Interviewer: How does a nanobody grip a site where acidic side chains, glutamines and nonpolar loop residues lie close together? Our target is a Tse2 ADP-ribosyltransferase toxin domain-containing protein.

Target sequence: MSLVKRFNIFPRTLYRVQPKIAVNLRNYETQMALGRTSYDLKTVNGLVMPAVGEEFIGPNGMSLRPATDKMIGILKEFKGEPRVYAMLEGSPVPAGLVVLHEHSDHYSLQTSEPITLDALNAKMTEFLKTIPSQTREQFFAQMADEDDQDN

Starting nanobody: QVQLQESGGGLVQAGGSLRLSCTTSGYPAAFLSVSWFRQAPGEEREFVGAITSARGSTDYADSVKGRFTISRDNAKNTFYLQMNSLKTEDTAVYYCAASRRLRLLSREESRYRYWGQGTQVTVSS

Backbone model:
Amino acid sequence: MSLVKRFNIFPRTLYRVQPKIAVNLRNYETQMALGRTSYDLKTVNGLVMPAVGEEFIGPNGMSLRPATDKMIGILKEFKGEPRVYAMLEGSPVPAGLVVLHEHSDHYSLQTSEPITLDALNAKMTEFLKTIPSQTREQFFAQMADEDDQDN
Amino acid sequence: QVQLQESGGGLVQAGGSLRLSCTTSGYPAAFLSVSWFRQAPGEEREFVGAITSARGSTDYADSVKGRFTISRDNAKNTFYLQMNSLKTEDTAVYYCAASRRLRLLSREESRYRYWGQGTQVTVSS
């Protein structure tokens, strides 16, 4: 039973790795119909519902991570030429969205109101267009400098 | 590789204003923490001010606080030093310096790996 925290300002720099700018979150029902075990959210009558409790009960949005060893590992194994989108510490979370710290190093960007999946994907795509991004190589160059213990 | 180029220096009367630019290339400016230093003839290089990449936190030397302002335009890959109420003791070569560490806010020049070649600012009375 982990307690989630909600933020309207990014509480730390969080990253999203995607091959393309377009956000296409994976609906549970569609994934199950394809025989897959992973998903990003569920819908009720085509609507993604805001998470309202104090406990984490499952994926409900776009996964985000700070620059941890797990994030670095994911990026190393990512196929192709992904972009690493950075939601910099202290920047505002867009209206209609909210950031949850769900457990450990896992955060998510979620809807704060009922919305269709298509509209949520479009809103998040427009958000990614407004934030900085870097190549995998540029991210690793930053990490190498951050890991240097020269303070 | 991060490259920096200062511009905007020149001759200005005491009490006047000048804006310096630091254009970055080879790395996205959004992911740089930047500092300005200056060096007058025969003097050691001294800290002027700094801005972090994350949060955008700033720090300024006491001698310039309230008169100088650092800002950034990530779309133009440019950092600015706005200098107001200039004094003759502000005469120096001004340097921008950068780090790829998102939260670096330091007065020590050794903490910044990338440096421009400098631009001359001369304040006449």

Designer: Every structure and outcome here is a computer model's prediction, and none is measured. Numbering runs sequentially along each chain, without an antibody scheme. Each trial mutates the incumbent, the best binder so far.

Interviewer: The first trial is R100->F in CDR3. The arginine rests against target A141 and forms a salt bridge with D145.

Designer: That is predicted to weaken binding. Phenylalanine lies against target A141, Q142 and D145, and its backbone hydrogen-bonds to D145, but this apparently cannot replace the charge pairing.

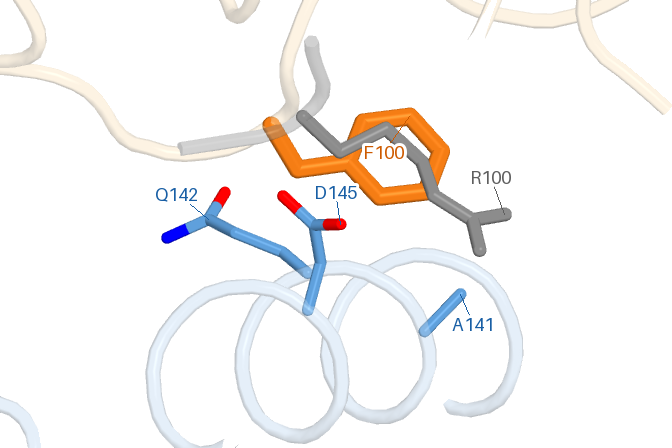
R100->F beside target A141, Q142 and D145, with the old side chain gray, the new one orange and target residues blue. Only one of the repeated predictions is pictured each time, with dashes for its possible hydrogen bonds; a bond that most other predictions lack is treated as absent in the text.

Interviewer: What about R103->T with R113->K, both in CDR3? R103 forms a salt bridge with target E89, while R113 grazes target D145.

Designer: The pair is predicted to weaken binding greatly, and no reliable bound structure emerges. Losing the salt bridge may matter, but neither mutation is isolated.

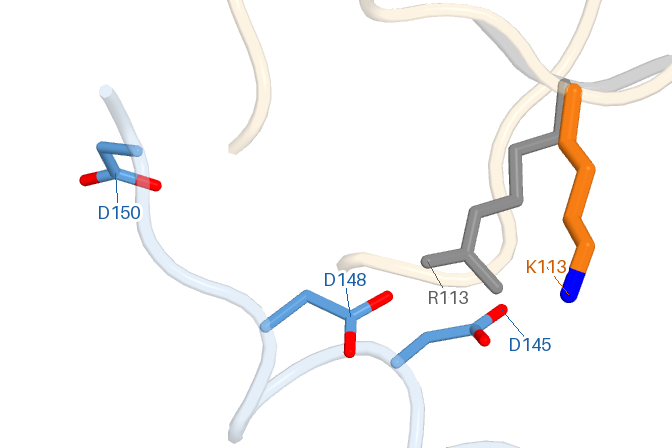
R113->K near target D145, D148 and D150.

Interviewer: And Y27->T in CDR1? The tyrosine hydrogen-bonds to target Q134 and the backbone of Q138, and leans on Q138.

Designer: Threonine is predicted to weaken binding sharply, leaving the binder's placement uncertain. It is probably too short to make those contacts.

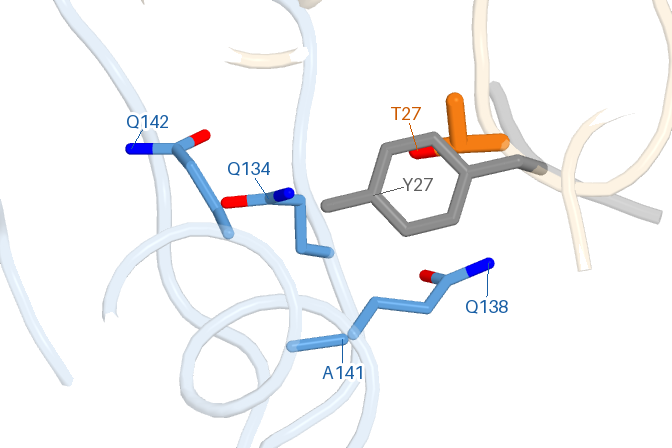
Y27->T with target Q134, Q138, A141 and Q142.

Interviewer: Y27->K puts a longer side chain by the same glutamines. What happens?

Designer: It too is predicted to weaken binding greatly, with no dependable pose. Length alone seems a poor substitute for a rigid ring bearing a hydroxyl.

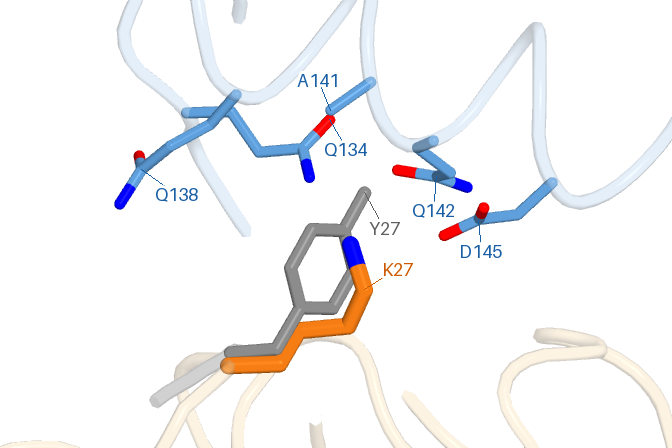
Y27->K with target Q134, Q138, A141, Q142 and D145.

Interviewer: Next come R55->Y in CDR2 and Y114->W in CDR3. R55 meets target E89 through packing, a salt bridge and a backbone-to-backbone hydrogen bond. Y114 skims target D145.

Designer: Predicted binding is about the same, so the incumbent stays. Y55 sits against target E89 and G90, while W114 remains peripheral. The new packing may offset the lost polar bonds.

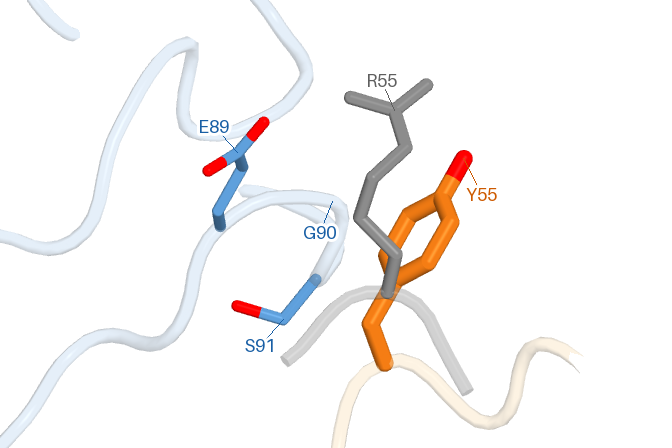
R55->Y beside target E89, G90 and S91.

Interviewer: How about R103->N with L104->V? R103 pairs with target E89, and L104 hardly reaches target N151.

Designer: Together they are predicted to weaken binding severely, and the complex is uncertain. Both trials removing R103 fare badly, which suggests its charge helps, though each includes another mutation.

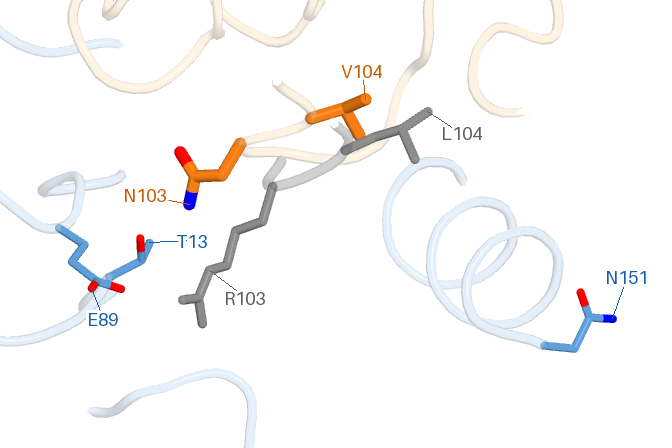
R103->N and L104->V with target T13, E89 and N151.

Interviewer: In CDR3, R111 hydrogen-bonds to the backbone of target D150. What does R111->K do?

Designer: It is predicted to strengthen binding and is carried forward. Lysine makes no lasting target contact, but binder L102 now touches target T13. The loop may settle differently, though the contacts give no clear explanation.

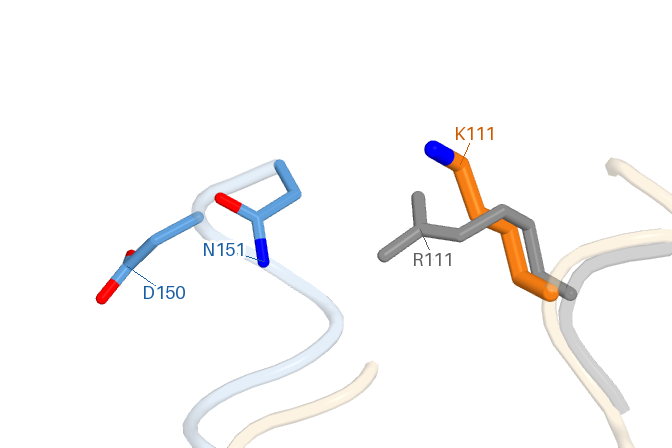
R111->K near target D150 and N151.

Interviewer: Then L102->W? This CDR3 leucine nestles against target T13 and Q142, with its backbone hydrogen-bonded to E146.

Designer: Tryptophan is predicted to weaken binding drastically. No trustworthy pose remains, perhaps because the indole is too large for the space.

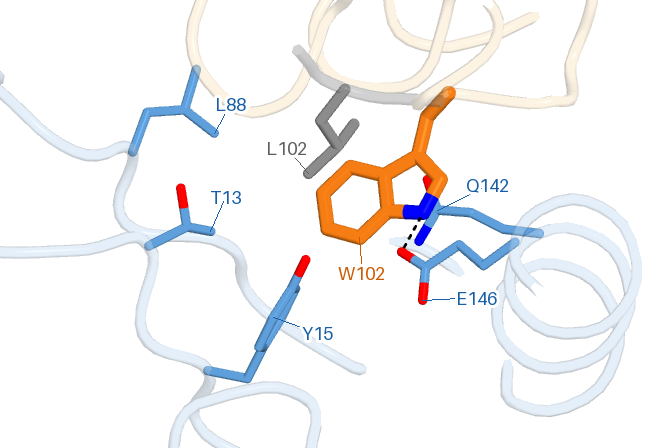
L102->W among target T13, Y15, L88, Q142 and E146.

Interviewer: What of Y27->F, removing the hydroxyl from the tyrosine that bonds to target Q134 and Q138?

Designer: This is predicted to weaken binding. The ring still meets target Q138, but the hydrogen bonds go, as does binder L102's contact with target T13. Given the larger losses with threonine and lysine, ring and hydroxyl both seem useful.

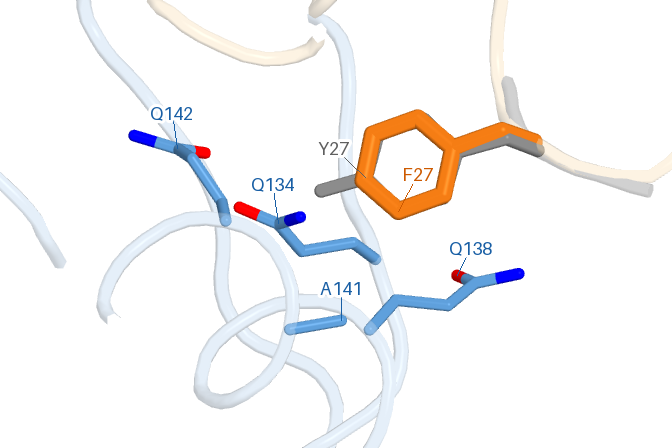
Y27->F with target Q134, Q138, A141 and Q142.

Interviewer: And S53->A in CDR2, where serine just brushes target L88?

Designer: Alanine is predicted to strengthen binding and joins the incumbent. The contacts are unchanged and do not explain the gain, though a less polar group may suit the neighboring leucine.

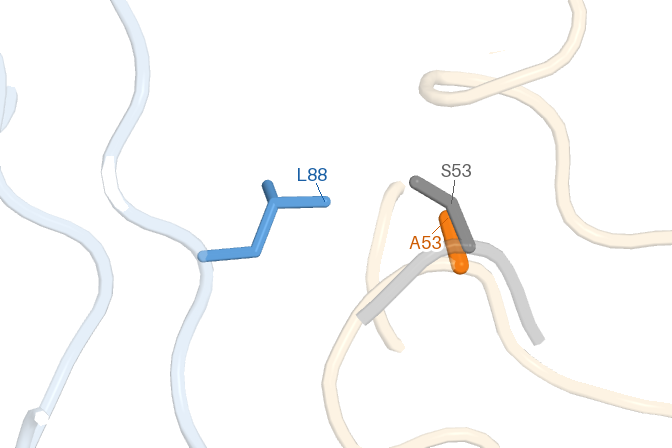
S53->A beside target L88.

Interviewer: In CDR1, F31 lies against target A86, P132, S133 and Q134. How does F31->H fare?

Designer: It is predicted to weaken binding greatly, with no credible bound arrangement. A polar imidazole probably suits this partly nonpolar patch poorly.

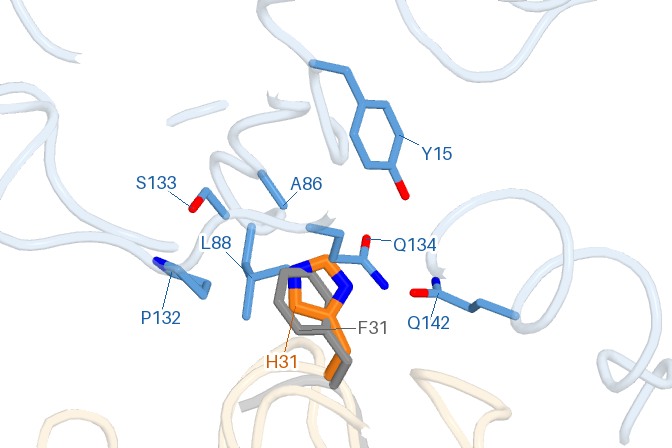
F31->H among target Y15, A86, L88, P132 and Q134.

Interviewer: Take F31->L on that same patch, together with G56->N in CDR2, where glycine has no stable target contact.

Designer: The combination is predicted to strengthen binding, and both mutations are kept. L31 touches target A86, L88, P132 and Q134, while N56 makes no persistent contact. Binder R55, R100 and L102 gain contacts with target G90, Q142 and L88, respectively, although target Q138 loses its backbone bond to binder Y27 and its packing with P28. Leucine may fit the patch better, but the credit belongs to the pair.

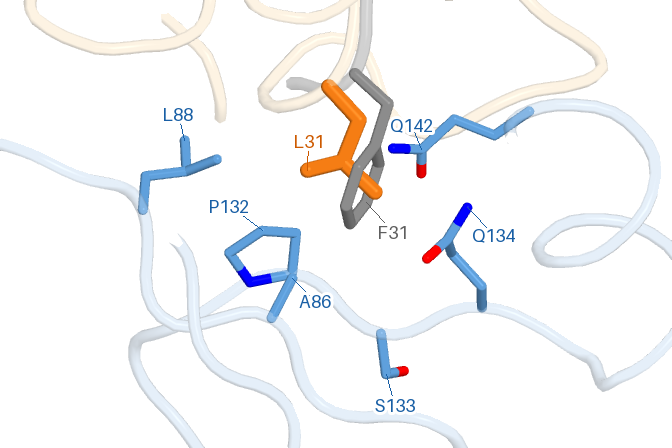
F31->L among target A86, L88, P132 and Q134.

Interviewer: What about A30->W in CDR1 with R100->H? A30 touches target P132. R100 lies along target A141, Q142 and D145, keeping its salt bridge.

Designer: These are predicted to weaken binding substantially. W30 spreads over target T130, I131 and P132, and H100 retains the packing but has only a hydrogen bond to target D145. Lost charge, added bulk or both could be responsible.

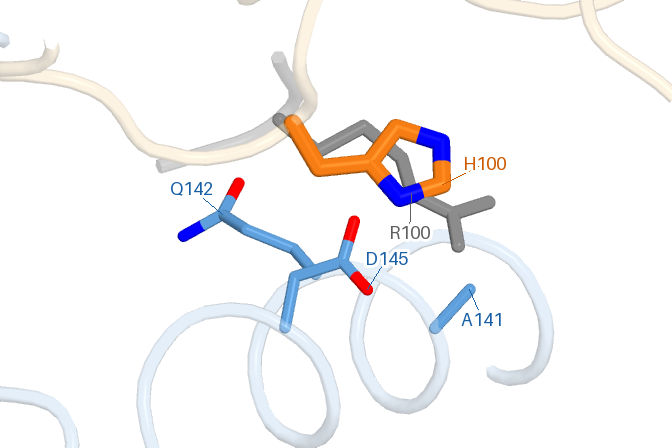
R100->H beside target A141, Q142 and D145.

Interviewer: And R100->W alone, replacing that arginine paired with target D145?

Designer: It is predicted to weaken binding by a wide margin. Tryptophan covers the same residues without the salt bridge. Binder L31 loses target A86, and binder L102 loses target Q142 and E146, so the bulk may also disturb other contacts.

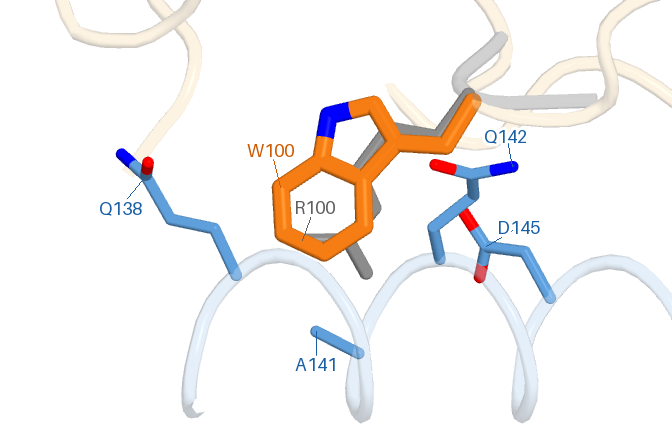
R100->W beside target Q138, A141, Q142 and D145.

Interviewer: In CDR1, P28 now only skirts target P132, S133 and Q138. What follows from P28->H?

Designer: The mutation is predicted to weaken binding greatly. The binder shifts, H28 finds no steady partner, and L31 leaves target A86 and L88. Proline's rigidity may be shaping the loop.

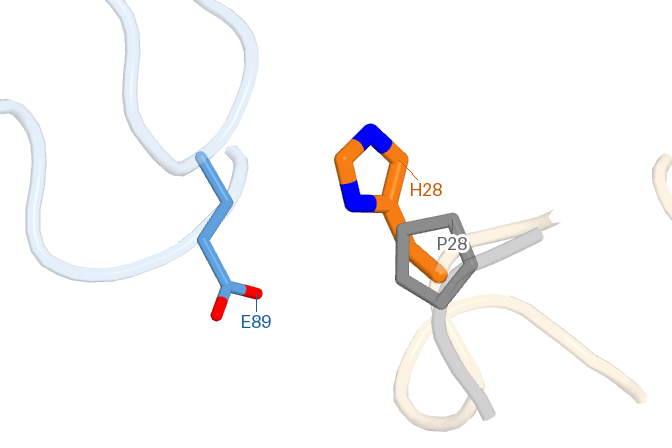
P28->H with target E89, the old binder overlaid on the new pose.

Interviewer: How about A30->Y, where alanine rests on target P132?

Designer: Tyrosine is predicted to weaken binding sharply, and the pose becomes unreliable. This position seems to favor a small side chain, consistent with the trial containing W30.

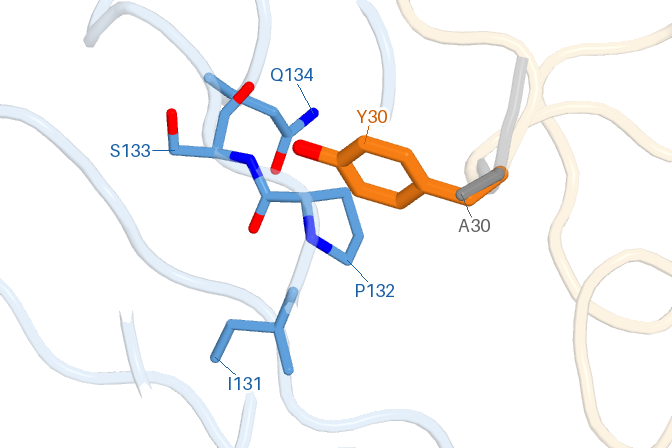
A30->Y overlaid on the earlier design's pose, with target I131, P132, S133 and Q134.

Interviewer: And L102->R? The leucine now contacts target T13, L88 and Q142, retaining its backbone bond to E146.

Designer: Arginine is predicted to weaken binding severely, yielding no convincing complex. Like tryptophan, it may overfill the space, and it would also put a charge by target L88.

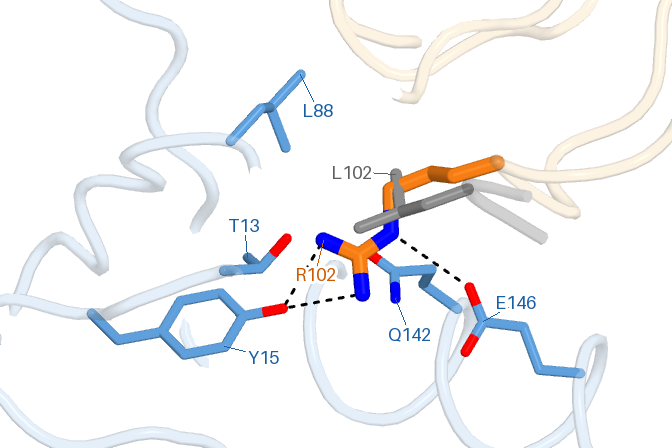
L102->R among target T13, Y15, L88, Q142 and E146.

Interviewer: What about R100->T with R101->D? R100 bridges to target D145, and R101 lies against target D145, E146 and Q149.

Designer: This pair is predicted to weaken binding greatly, with no well-defined pose. Removing positive charges and adding a negative one beside an acidic helix probably causes repulsion, though the mutations cannot be separated.

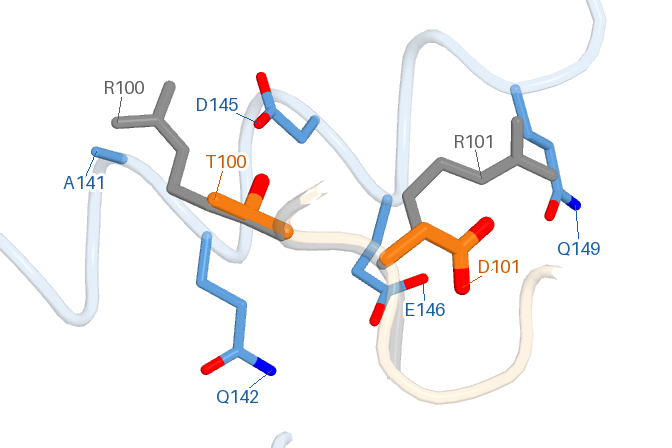
R100->T and R101->D overlaid on the earlier design's pose, with target A141, Q142, D145, E146 and Q149.

Interviewer: Which design ranks highest overall?

Designer: The one carrying F31->L, S53->A, G56->N and R111->K, which together are predicted to strengthen binding greatly over the start, with a confidently modelled interface.

Final sequence: QVQLQESGGGLVQAGGSLRLSCTTSGYPAALLSVSWFRQAPGEEREFVGAITAARNSTDYADSVKGRFTISRDNAKNTFYLQMNSLKTEDTAVYYCAASRRLRLLSREESKYRYWGQGTQVTVSS

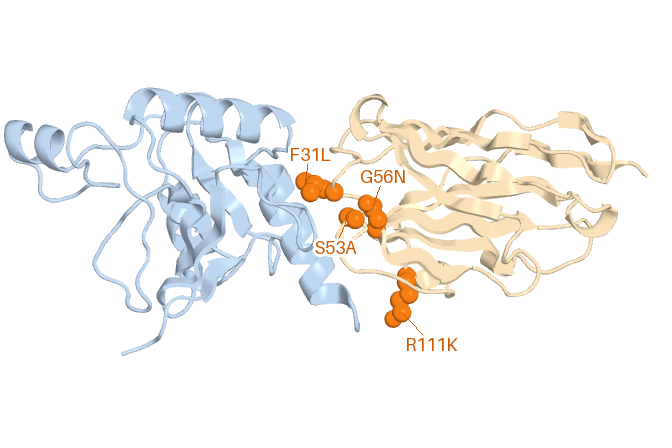
The whole final complex, with the target pale blue, the binder pale orange and side chains that differ from the start as orange spheres.

Interviewer: So what does this target want from a binder?

Designer: The predictions favor positive charge facing its acidic helix. Binder R100 pairs with target D145, binder R101 packs alongside, and in the final model binder R113 bridges to target D145 and D148. They also favor medium-sized nonpolar side chains around target L88, supplied by binder L31 and L102, and a tyrosine at binder position 27 to meet target Q134 and Q138.

Elsewhere on the binder, they favor proline at 28, alanine at 30 and 53, and lysine over arginine at 111. Position 55, facing target E89, appears to accept arginine or tyrosine. R103 seems worth keeping, although its salt bridge is absent from the final model. The predictions argue against bulky rings at 30 or 102, histidine at 31, arginine at 102, and giving up the charge at 100.